Notebook: a nanobody against an ANR family transcriptional regulator from Aeromonas

The target is an ANR family transcriptional regulator from Aeromonas; the sequence used may be only one domain of it. Residues are numbered sequentially along each chain.

Target: MRKPFNPKGFAALSQRAIRHEENGEWLKGAQVWKLAIRAAKTSSEWFTANARRDFCLRNIPTVSTTQQEAV

Starting nanobody: QVQLVESGGGLVQPGGSLRLSCAASGSISSLNAVGWYRQAPGEQRESVASMLASGITNYADSVKGRFTISRDNAKNTVALQMNSLKPEDTAVYYCHAIRLRVGPDTLYWGQGTQVTVSS

Computed backbone of the complex, before any changes:
């Protein structure tokens, strides 16, 4: 059984967001990438997390902006 | 496969301006983010400016208000307008981009263009 180092840290959040992407859960992935952006400590982490959040949002086939804008 | 080629570097006096350009061999609209990094001698490579596919930009604090990133999808280029240049802006500037898919990502880097700010 693995122990997470920091469940609110960038690495843990990134792994969870990628799992949502693999399951096709694009909105949930984008929400977790938003948390990863806040946890980023380097410009590289920030760059990647922002790009991946944008990627998730672009893969949502029918999202209405009025229901999800606040997230 | 995307190849990135920078141009527009050179020698400029403090307070001067330069415009860097990055030409892509593949469609730039397929990239999830594009941007510019720089590396001065003996230092780590640092992000200068980036732009997401959505158009959202970010800048290093040291260049805010002086540098502007832009993208021209029709010309398949990314540009960095650098104004009010300072000696500390001296570095090799690299165009870079990321392409994402579920699972692996692909990072692309140009070979770099030298910017020197000196009297």
């Amino acid at each position: 059984m693995r122990k997470p180092f920091n469940p609110k840290g960038f690495a843990a959040l990134s792994q969870r967001a990628i799992r949502h992407e693999e399951n096709g859960e694009w909105l949930k992935g984008a929400q977790v990438w938003k948390l990863a952006i806040r946890a980023a400590k380097t410009s590289s982490e920030w760059f990647t997390a922002n790009a991946r959040r944008d990627f998730c949002l672009r893969n949502i086939p029918t999202v209405s902006t009025t229901q999800q804008e606040a997230v | 496969q995307v190849q990135l080629v920078e141009s527009g570097g050179g020698l400029v006096q403090p307070g001067g301006s330069l415009r860097l350009s990055c030409a892509a061999s593949g469609s730039i609209s397929s990239l999830n983010a594009v941007g510019w990094y720089r590396q001065a001698p003996g230092e780590q490579r640092e992000s200068v400016a980036s732009m997401l596919a959505s158009g959202i930009t970010n800048y290093a604090d040291s260049v805010k208000g002086r540098f502007t990133i832009s993208r021209d999808n029709a010309k398949n280029t990314v540009a960095l307008q650098m104004n009010s240049l300072k000696p500390e802006d001296t570095a090799v500037y690299y165009c870079h981009a990321i392409r994402l898919r579920v699972g692996p990502d692909t990072l692309y880097w140009g070979q770099g263009t030298q910017v020197t700010v000196s009297s």

Nothing here was measured: the structures, and every effect on binding, are computed by a model.

Trial 1 makes two mutations in the starting design, N58H in CDR2 and H96F in CDR3. N58 rests against the target's W46, and H96 against the target's F47. The pair is predicted to impair binding severely, so the starting design remains the running best. The model does not settle on a placement for the variant, so no new contacts can be read for H58 or F96. Nor can the damage be assigned to either mutation, since they are made together.

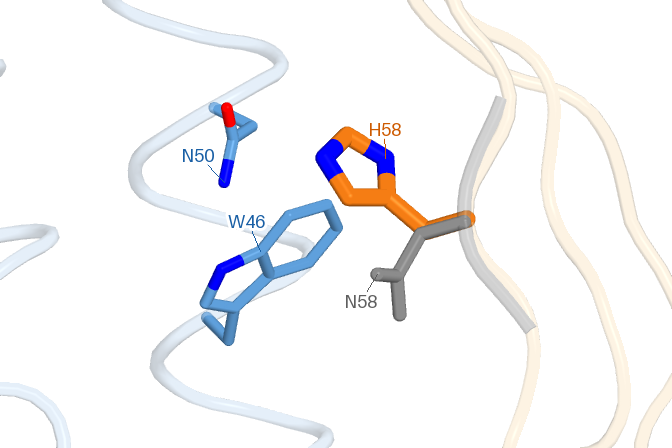
N58H laid onto the earlier design's pose, with the old side chain in gray, the new one in orange and the target's W46 and N50 in blue. Dashes in these pictures mark polar contacts in a single prediction; only those that persist from model to model count as bonds in the text.

Trial 2 tests D105S in CDR3. D105 forms a salt bridge with the target's R52, pairing a negative charge with a positive one. Predicted affinity hardly moves, and the running best stays unchanged. S105 has no charge to offer and only grazes R52. The salt bridge therefore seems to contribute little to the modelled binding, perhaps because it is offset by other costs.

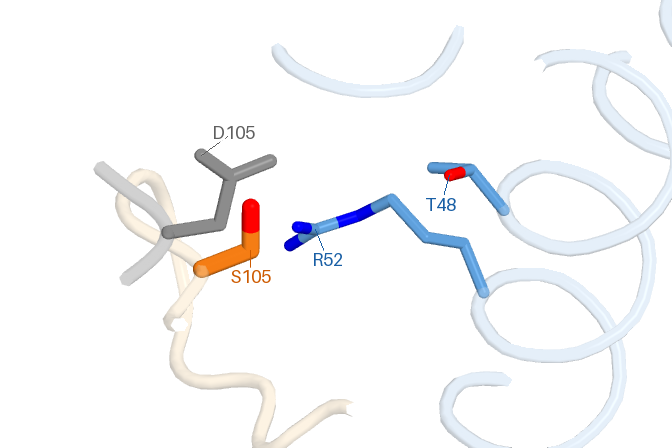
D105S, with the target's T48 and R52.

Trial 3 takes L100, in the middle of CDR3, and makes L100R. The leucine lies against A51, R52 and F55 of the target. The modelled interface deteriorates badly, and L100 is kept. The variant has no reliable pose from which to read contacts. A likely reason is that arginine brings a positive charge to a spot where leucine met apolar side chains, and where the target's own R52 is also positive.

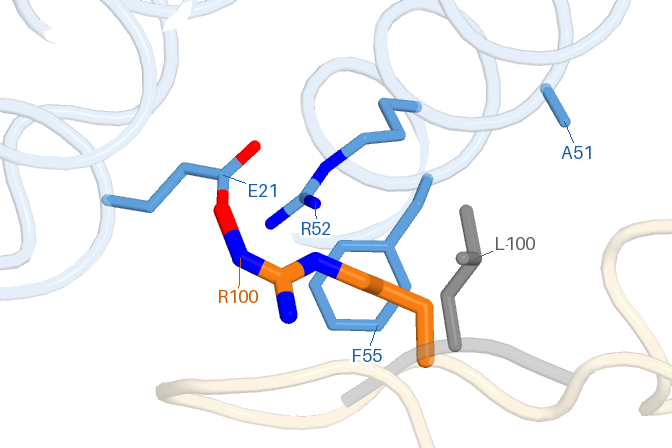
L100R, with the target's E21, A51, R52 and F55.

Trial 4 changes two neighbors in CDR2, L52V and A53P. L52 touches the target's N50, A51 and D54, while A53 sits against the target's R58. Together they are expected to hurt binding, and neither is carried forward. The model gives no dependable position for V52 or P53. Proline is rigid and could disturb the loop, but this trial alone cannot separate its effect from that of the valine.

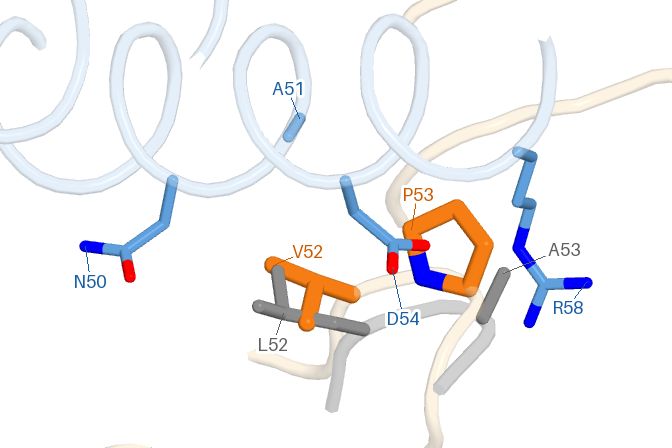
L52V and A53P, with the target's N50, A51, D54 and R58.

Trial 5 is R101V, in CDR3. The contact recorded for R101 is a hydrogen bond from its backbone to the target's R52. Predicted affinity falls, and R101 stays in the running best. No trustworthy pose is available for V101. Valine has a backbone too, so losing the arginine side chain does not in itself explain the result, and the contacts leave the cause open.

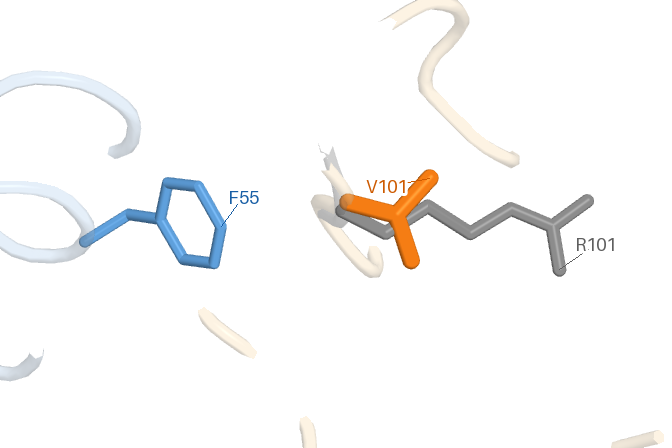
R101V, with the target's F55.

Trial 6 makes H96F on its own. As before, H96 in CDR3 lies against the target's F47. This single mutation is predicted to impair binding severely, and the histidine is retained. F96 cannot be placed with confidence. Phenylalanine is also aromatic and could in principle stack with F47, so that contact does not account for the loss; the polar character of histidine may matter, though the model shows no partner for it.

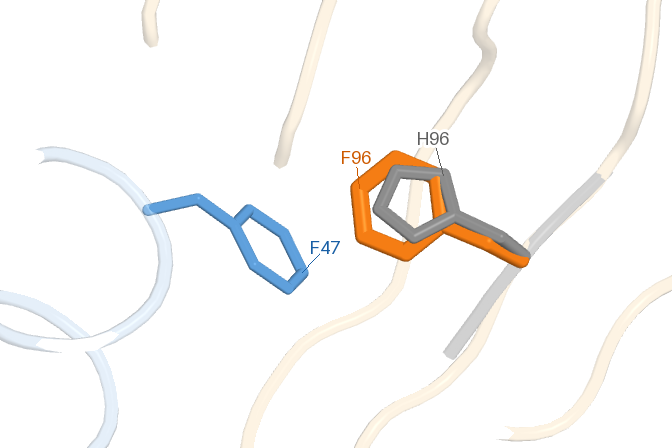
H96F laid onto the earlier design's pose, with the target's F47.

Trial 7 returns to position 100 with L100W. The leucine being replaced still meets A51, R52 and F55 of the target. The modelled interface deteriorates by a large margin, and the running best is untouched. Again no firm pose emerges. Tryptophan is apolar enough for A51 and F55 but much larger than leucine, so lack of room is a plausible cause.

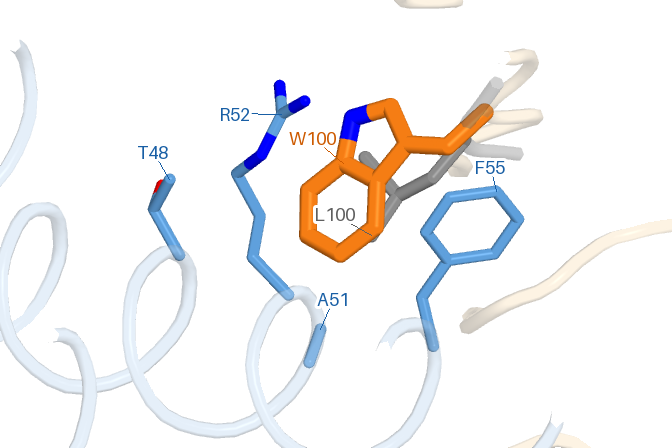
L100W, with the target's T48, A51, R52 and F55.

Trial 8 combines S50K in CDR2 with R101Y in CDR3. S50 is in contact with the target's F47, and R101 makes its backbone hydrogen bond to the target's R52. The two together are expected to hurt binding a great deal, so both original residues stay. The pose is too uncertain to show what K50 or Y101 would touch. A lysine charge suits the apolar ring of F47 poorly, which may be part of the trouble, but the trial does not isolate it.

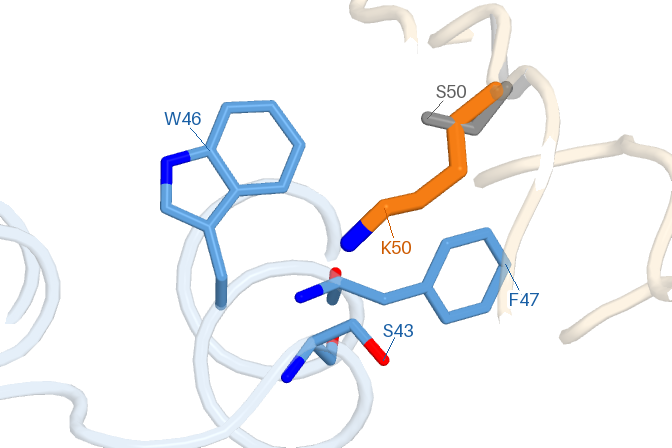
S50K laid onto the earlier design's pose, with the target's S43, W46 and F47.

Trial 9 changes two CDR1 residues, N32E and A33F. N32 is only at the fringe of the target's A51, D54, F55 and R58, whereas A33 sits directly against the target's F47. Predicted affinity falls steeply, and the running best is kept. The model offers no secure contacts for E32 or F33. Phenylalanine is far bulkier than alanine and may crowd the interface, while glutamate adds a negative charge near the target's D54; either could contribute.

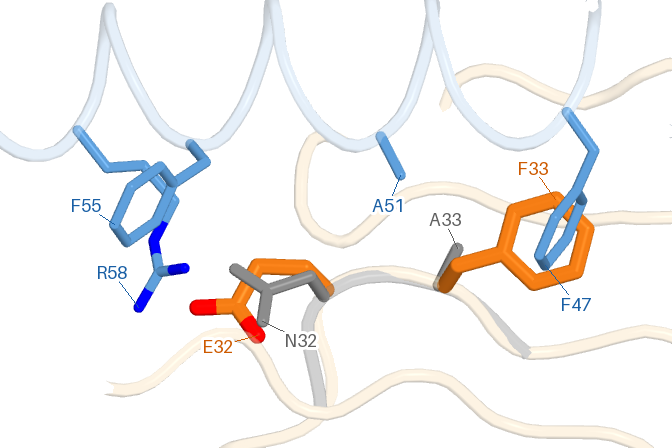
N32E and A33F laid onto the earlier design's pose, with the target's F47, A51, F55 and R58.

Trial 10 is P104G, late in CDR3. P104 has no lasting contact with the target. The mutation is predicted to improve binding, and the design with G104 becomes the running best. G104 now makes a backbone hydrogen bond to the target's R52. Glycine is more flexible than proline, which probably helps the loop reach this arrangement.

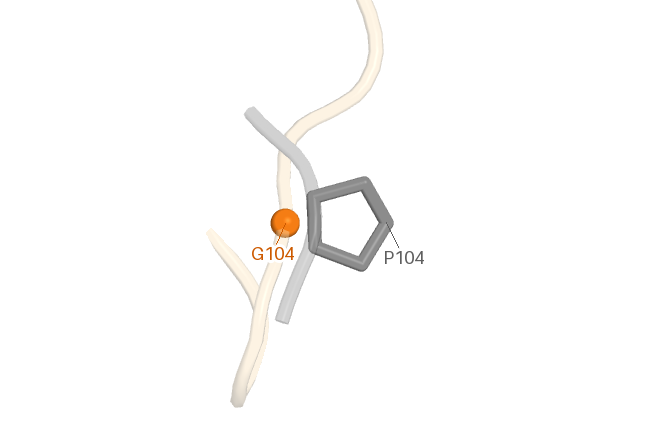
P104G; no target residue is close enough to be drawn.

Trial 11 pairs N32S in CDR1 with G104I in CDR3. In the running best, N32 lightly brushes the target's F55, and G104 holds its backbone hydrogen bond to the target's R52. Binding is predicted to weaken, so N32 and G104 remain. S32 makes only a marginal contact with the target's D54, and I104 loses the hydrogen bond, leaving a faint touch on R52. That loss fits the result, although the serine was changed at the same time.

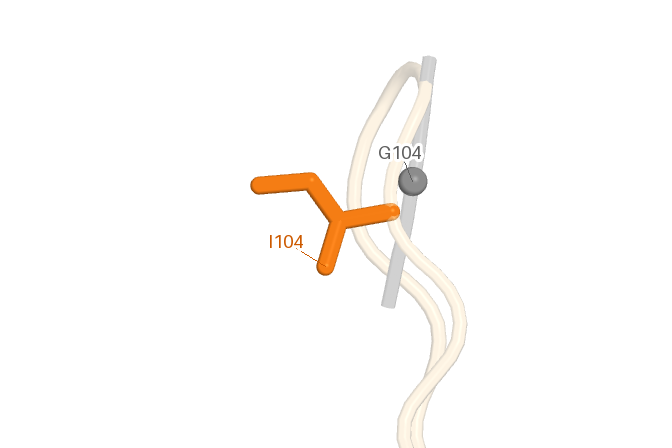
G104I; no target residue is close enough to be drawn.

Trial 12 joins S54D in CDR2 with G104S in CDR3. The binder's S54 hydrogen-bonds to the target's D54, and G104 bonds through its backbone to the target's R52. The modelled interface deteriorates, and neither mutation is kept. S104 preserves the backbone bond to R52, but the binder's new aspartate now faces the target's D54, negative against negative. That repulsion is the likelier cause, though the pair was not tested apart.

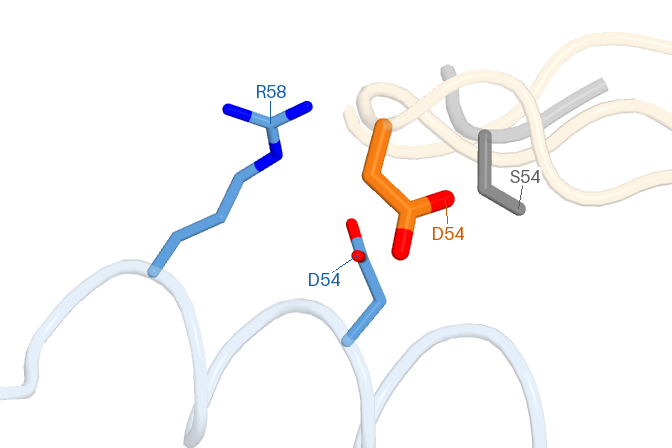
S54D, with the target's D54 and R58.

Trial 13 tries L100F in CDR3, where the leucine covers the target's A51, R52 and F55. This too is expected to hurt binding, and L100 stays. F100 reaches the same three target residues, so the listed contacts do not explain the drop. A less comfortable fit for the larger, flat ring is possible.

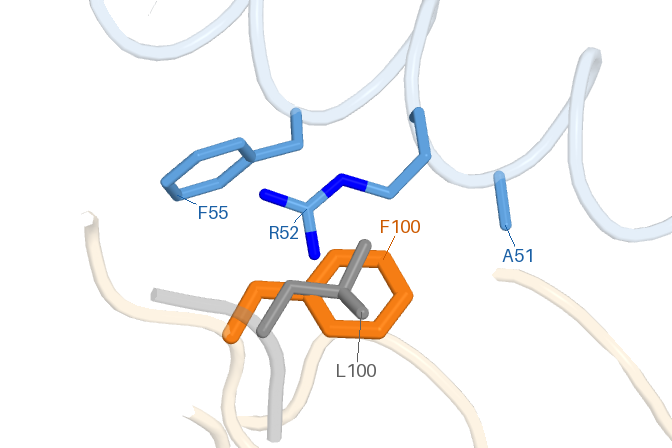
L100F, with the target's A51, R52 and F55.

Trial 14 makes L52V alone in CDR2. In the running best, L52 lies against N50 and A51 of the target. Predicted affinity rises by a large margin, and V52 is carried forward. The valine touches N50 and D54, giving up A51. Its smaller side chain may simply fit better here. The same mutation came with A53P in trial 4, so the proline looks like the probable problem there, although position 104 also differed.

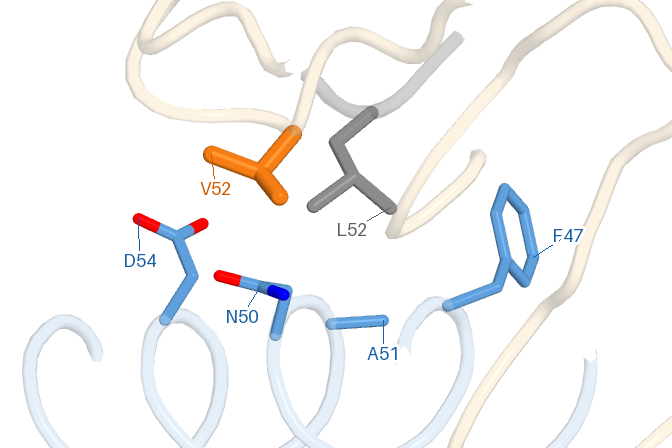
L52V, with the target's F47, N50, A51 and D54.

Trial 15 combines A33F in CDR1 with N58I in CDR2. A33 sits against the target's F47, and N58 against the target's W46. The pair is predicted to impair binding severely, leaving the running best as it was. Neither new side chain has a believable position. A33F has now been part of two such pairs, which makes its bulk suspect without proving it; what I58 does remains unknown.

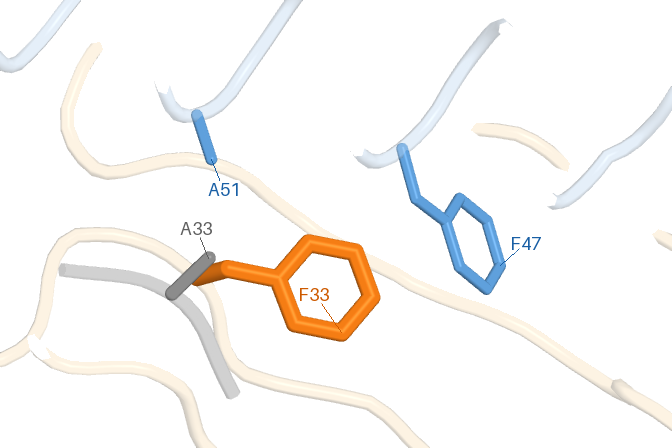
A33F, with the target's F47 and A51.

Trial 16 is N58L, replacing the CDR2 asparagine that rests on the target's W46. No real change in binding is predicted, and N58 is retained. L58 keeps W46 and adds the target's N50, but V52 loses its own contact with N50. The gain and the loss may roughly cancel.

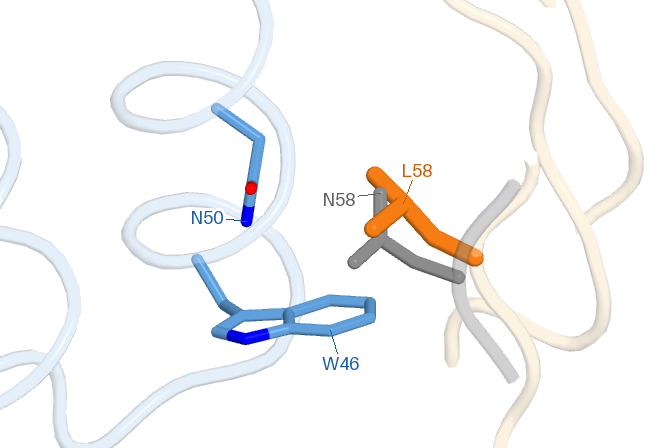
N58L, with the target's W46 and N50.

Trial 17 makes two CDR2 mutations, S50I and N58R. S50 touches the target's F47, and N58 the target's W46. Together they are predicted to improve binding, and the design carrying both becomes the running best. I50 now lies against both W46 and F47, while R58 stays on W46 and adds a hydrogen bond to the target's N50. Elsewhere, the binder's Y37 and S47 pick up contacts with the target's S43. A larger apolar side chain at 50 suits two aromatic rings, but how much each mutation contributes is not known.

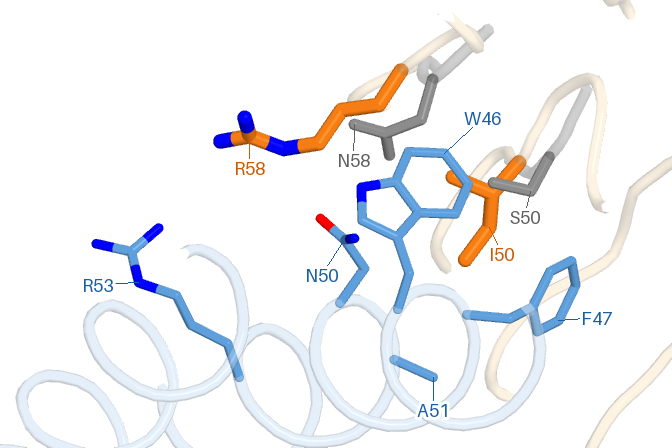
S50I and N58R, with the target's W46, F47, N50, A51 and R53.

Trial 18 is V102P in CDR3. V102 fills a place beside E22, W26 and F55 of the target. The mutation is expected to hurt binding, and the valine remains. P102 still meets F55 but no longer E22 or W26, and this smaller contact is a reasonable explanation.

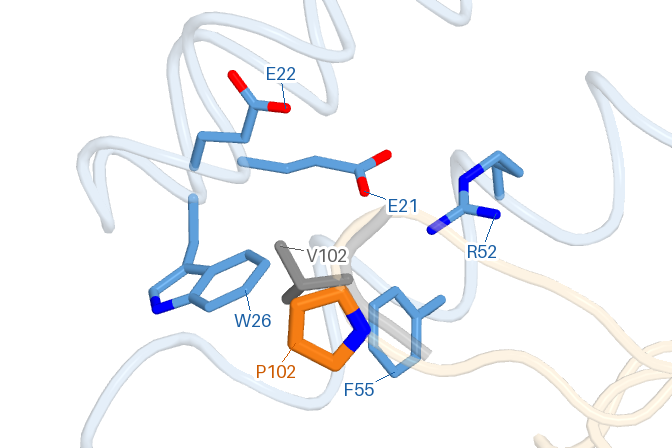
V102P, with the target's E21, E22, W26, R52 and F55.

Trial 19 revisits position 105 with D105E. In the running best, D105 only skims the target's R52. Predicted affinity stays level, and D105 is kept. The longer E105 does form a salt bridge with R52, yet the model sees no overall benefit, much as it saw no real cost when the charge was removed in trial 2.

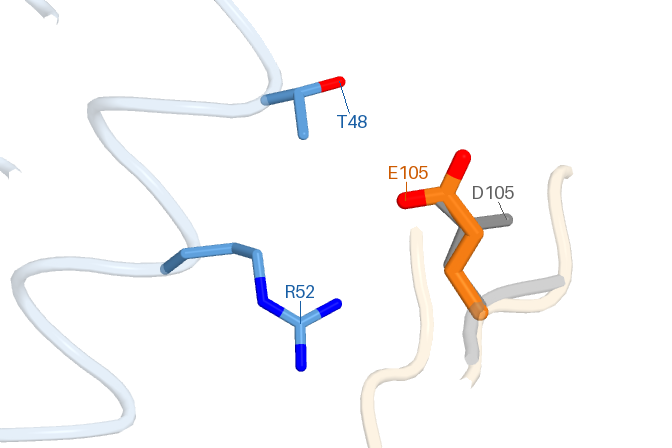
D105E, with the target's T48 and R52.

The overall best is therefore the design from trial 17, which carries P104G, L52V, S50I and N58R and is predicted to bind far better than the starting nanobody.

Final nanobody: QVQLVESGGGLVQPGGSLRLSCAASGSISSLNAVGWYRQAPGEQRESVAIMVASGITRYADSVKGRFTISRDNAKNTVALQMNSLKPEDTAVYYCHAIRLRVGGDTLYWGQGTQVTVSS

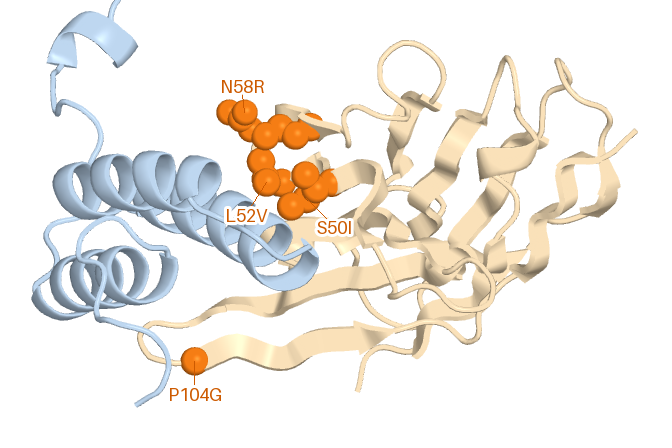
The whole final complex, with the target in pale blue, the binder in pale orange and the side chains that differ from the start as orange spheres.

For this target, the predictions favor a binder that covers the aromatic pair W46 and F47 and the stretch from N50 to F55. In CDR2, they favor an apolar side chain at 50 together with arginine at 58, tested only as a pair; leucine at 58 was neutral. Compact valine suits 52. Serine at 54 hydrogen-bonds to the target's D54, and a negative charge there is best avoided, though that test included a second mutation. Proline at 53 is doubtful for the same reason.

In CDR3, leucine is favored at 100, where arginine, tryptophan and phenylalanine all did worse. Histidine at 96 and valine at 102 are worth keeping, as is arginine at 101, although its contacts do not show why. Glycine at 104 is favored over proline; isoleucine and serine there came only with other mutations in weaker designs. Position 105 is tolerant, and a salt bridge to R52 brings no predicted gain. In CDR1, small alanine at 33 looks safest, since both pairs containing phenylalanine there fared badly. The broad advice is to match apolar side chains of modest size to the apolar surface, and to keep bulk, rigidity and mismatched charge out of tight places.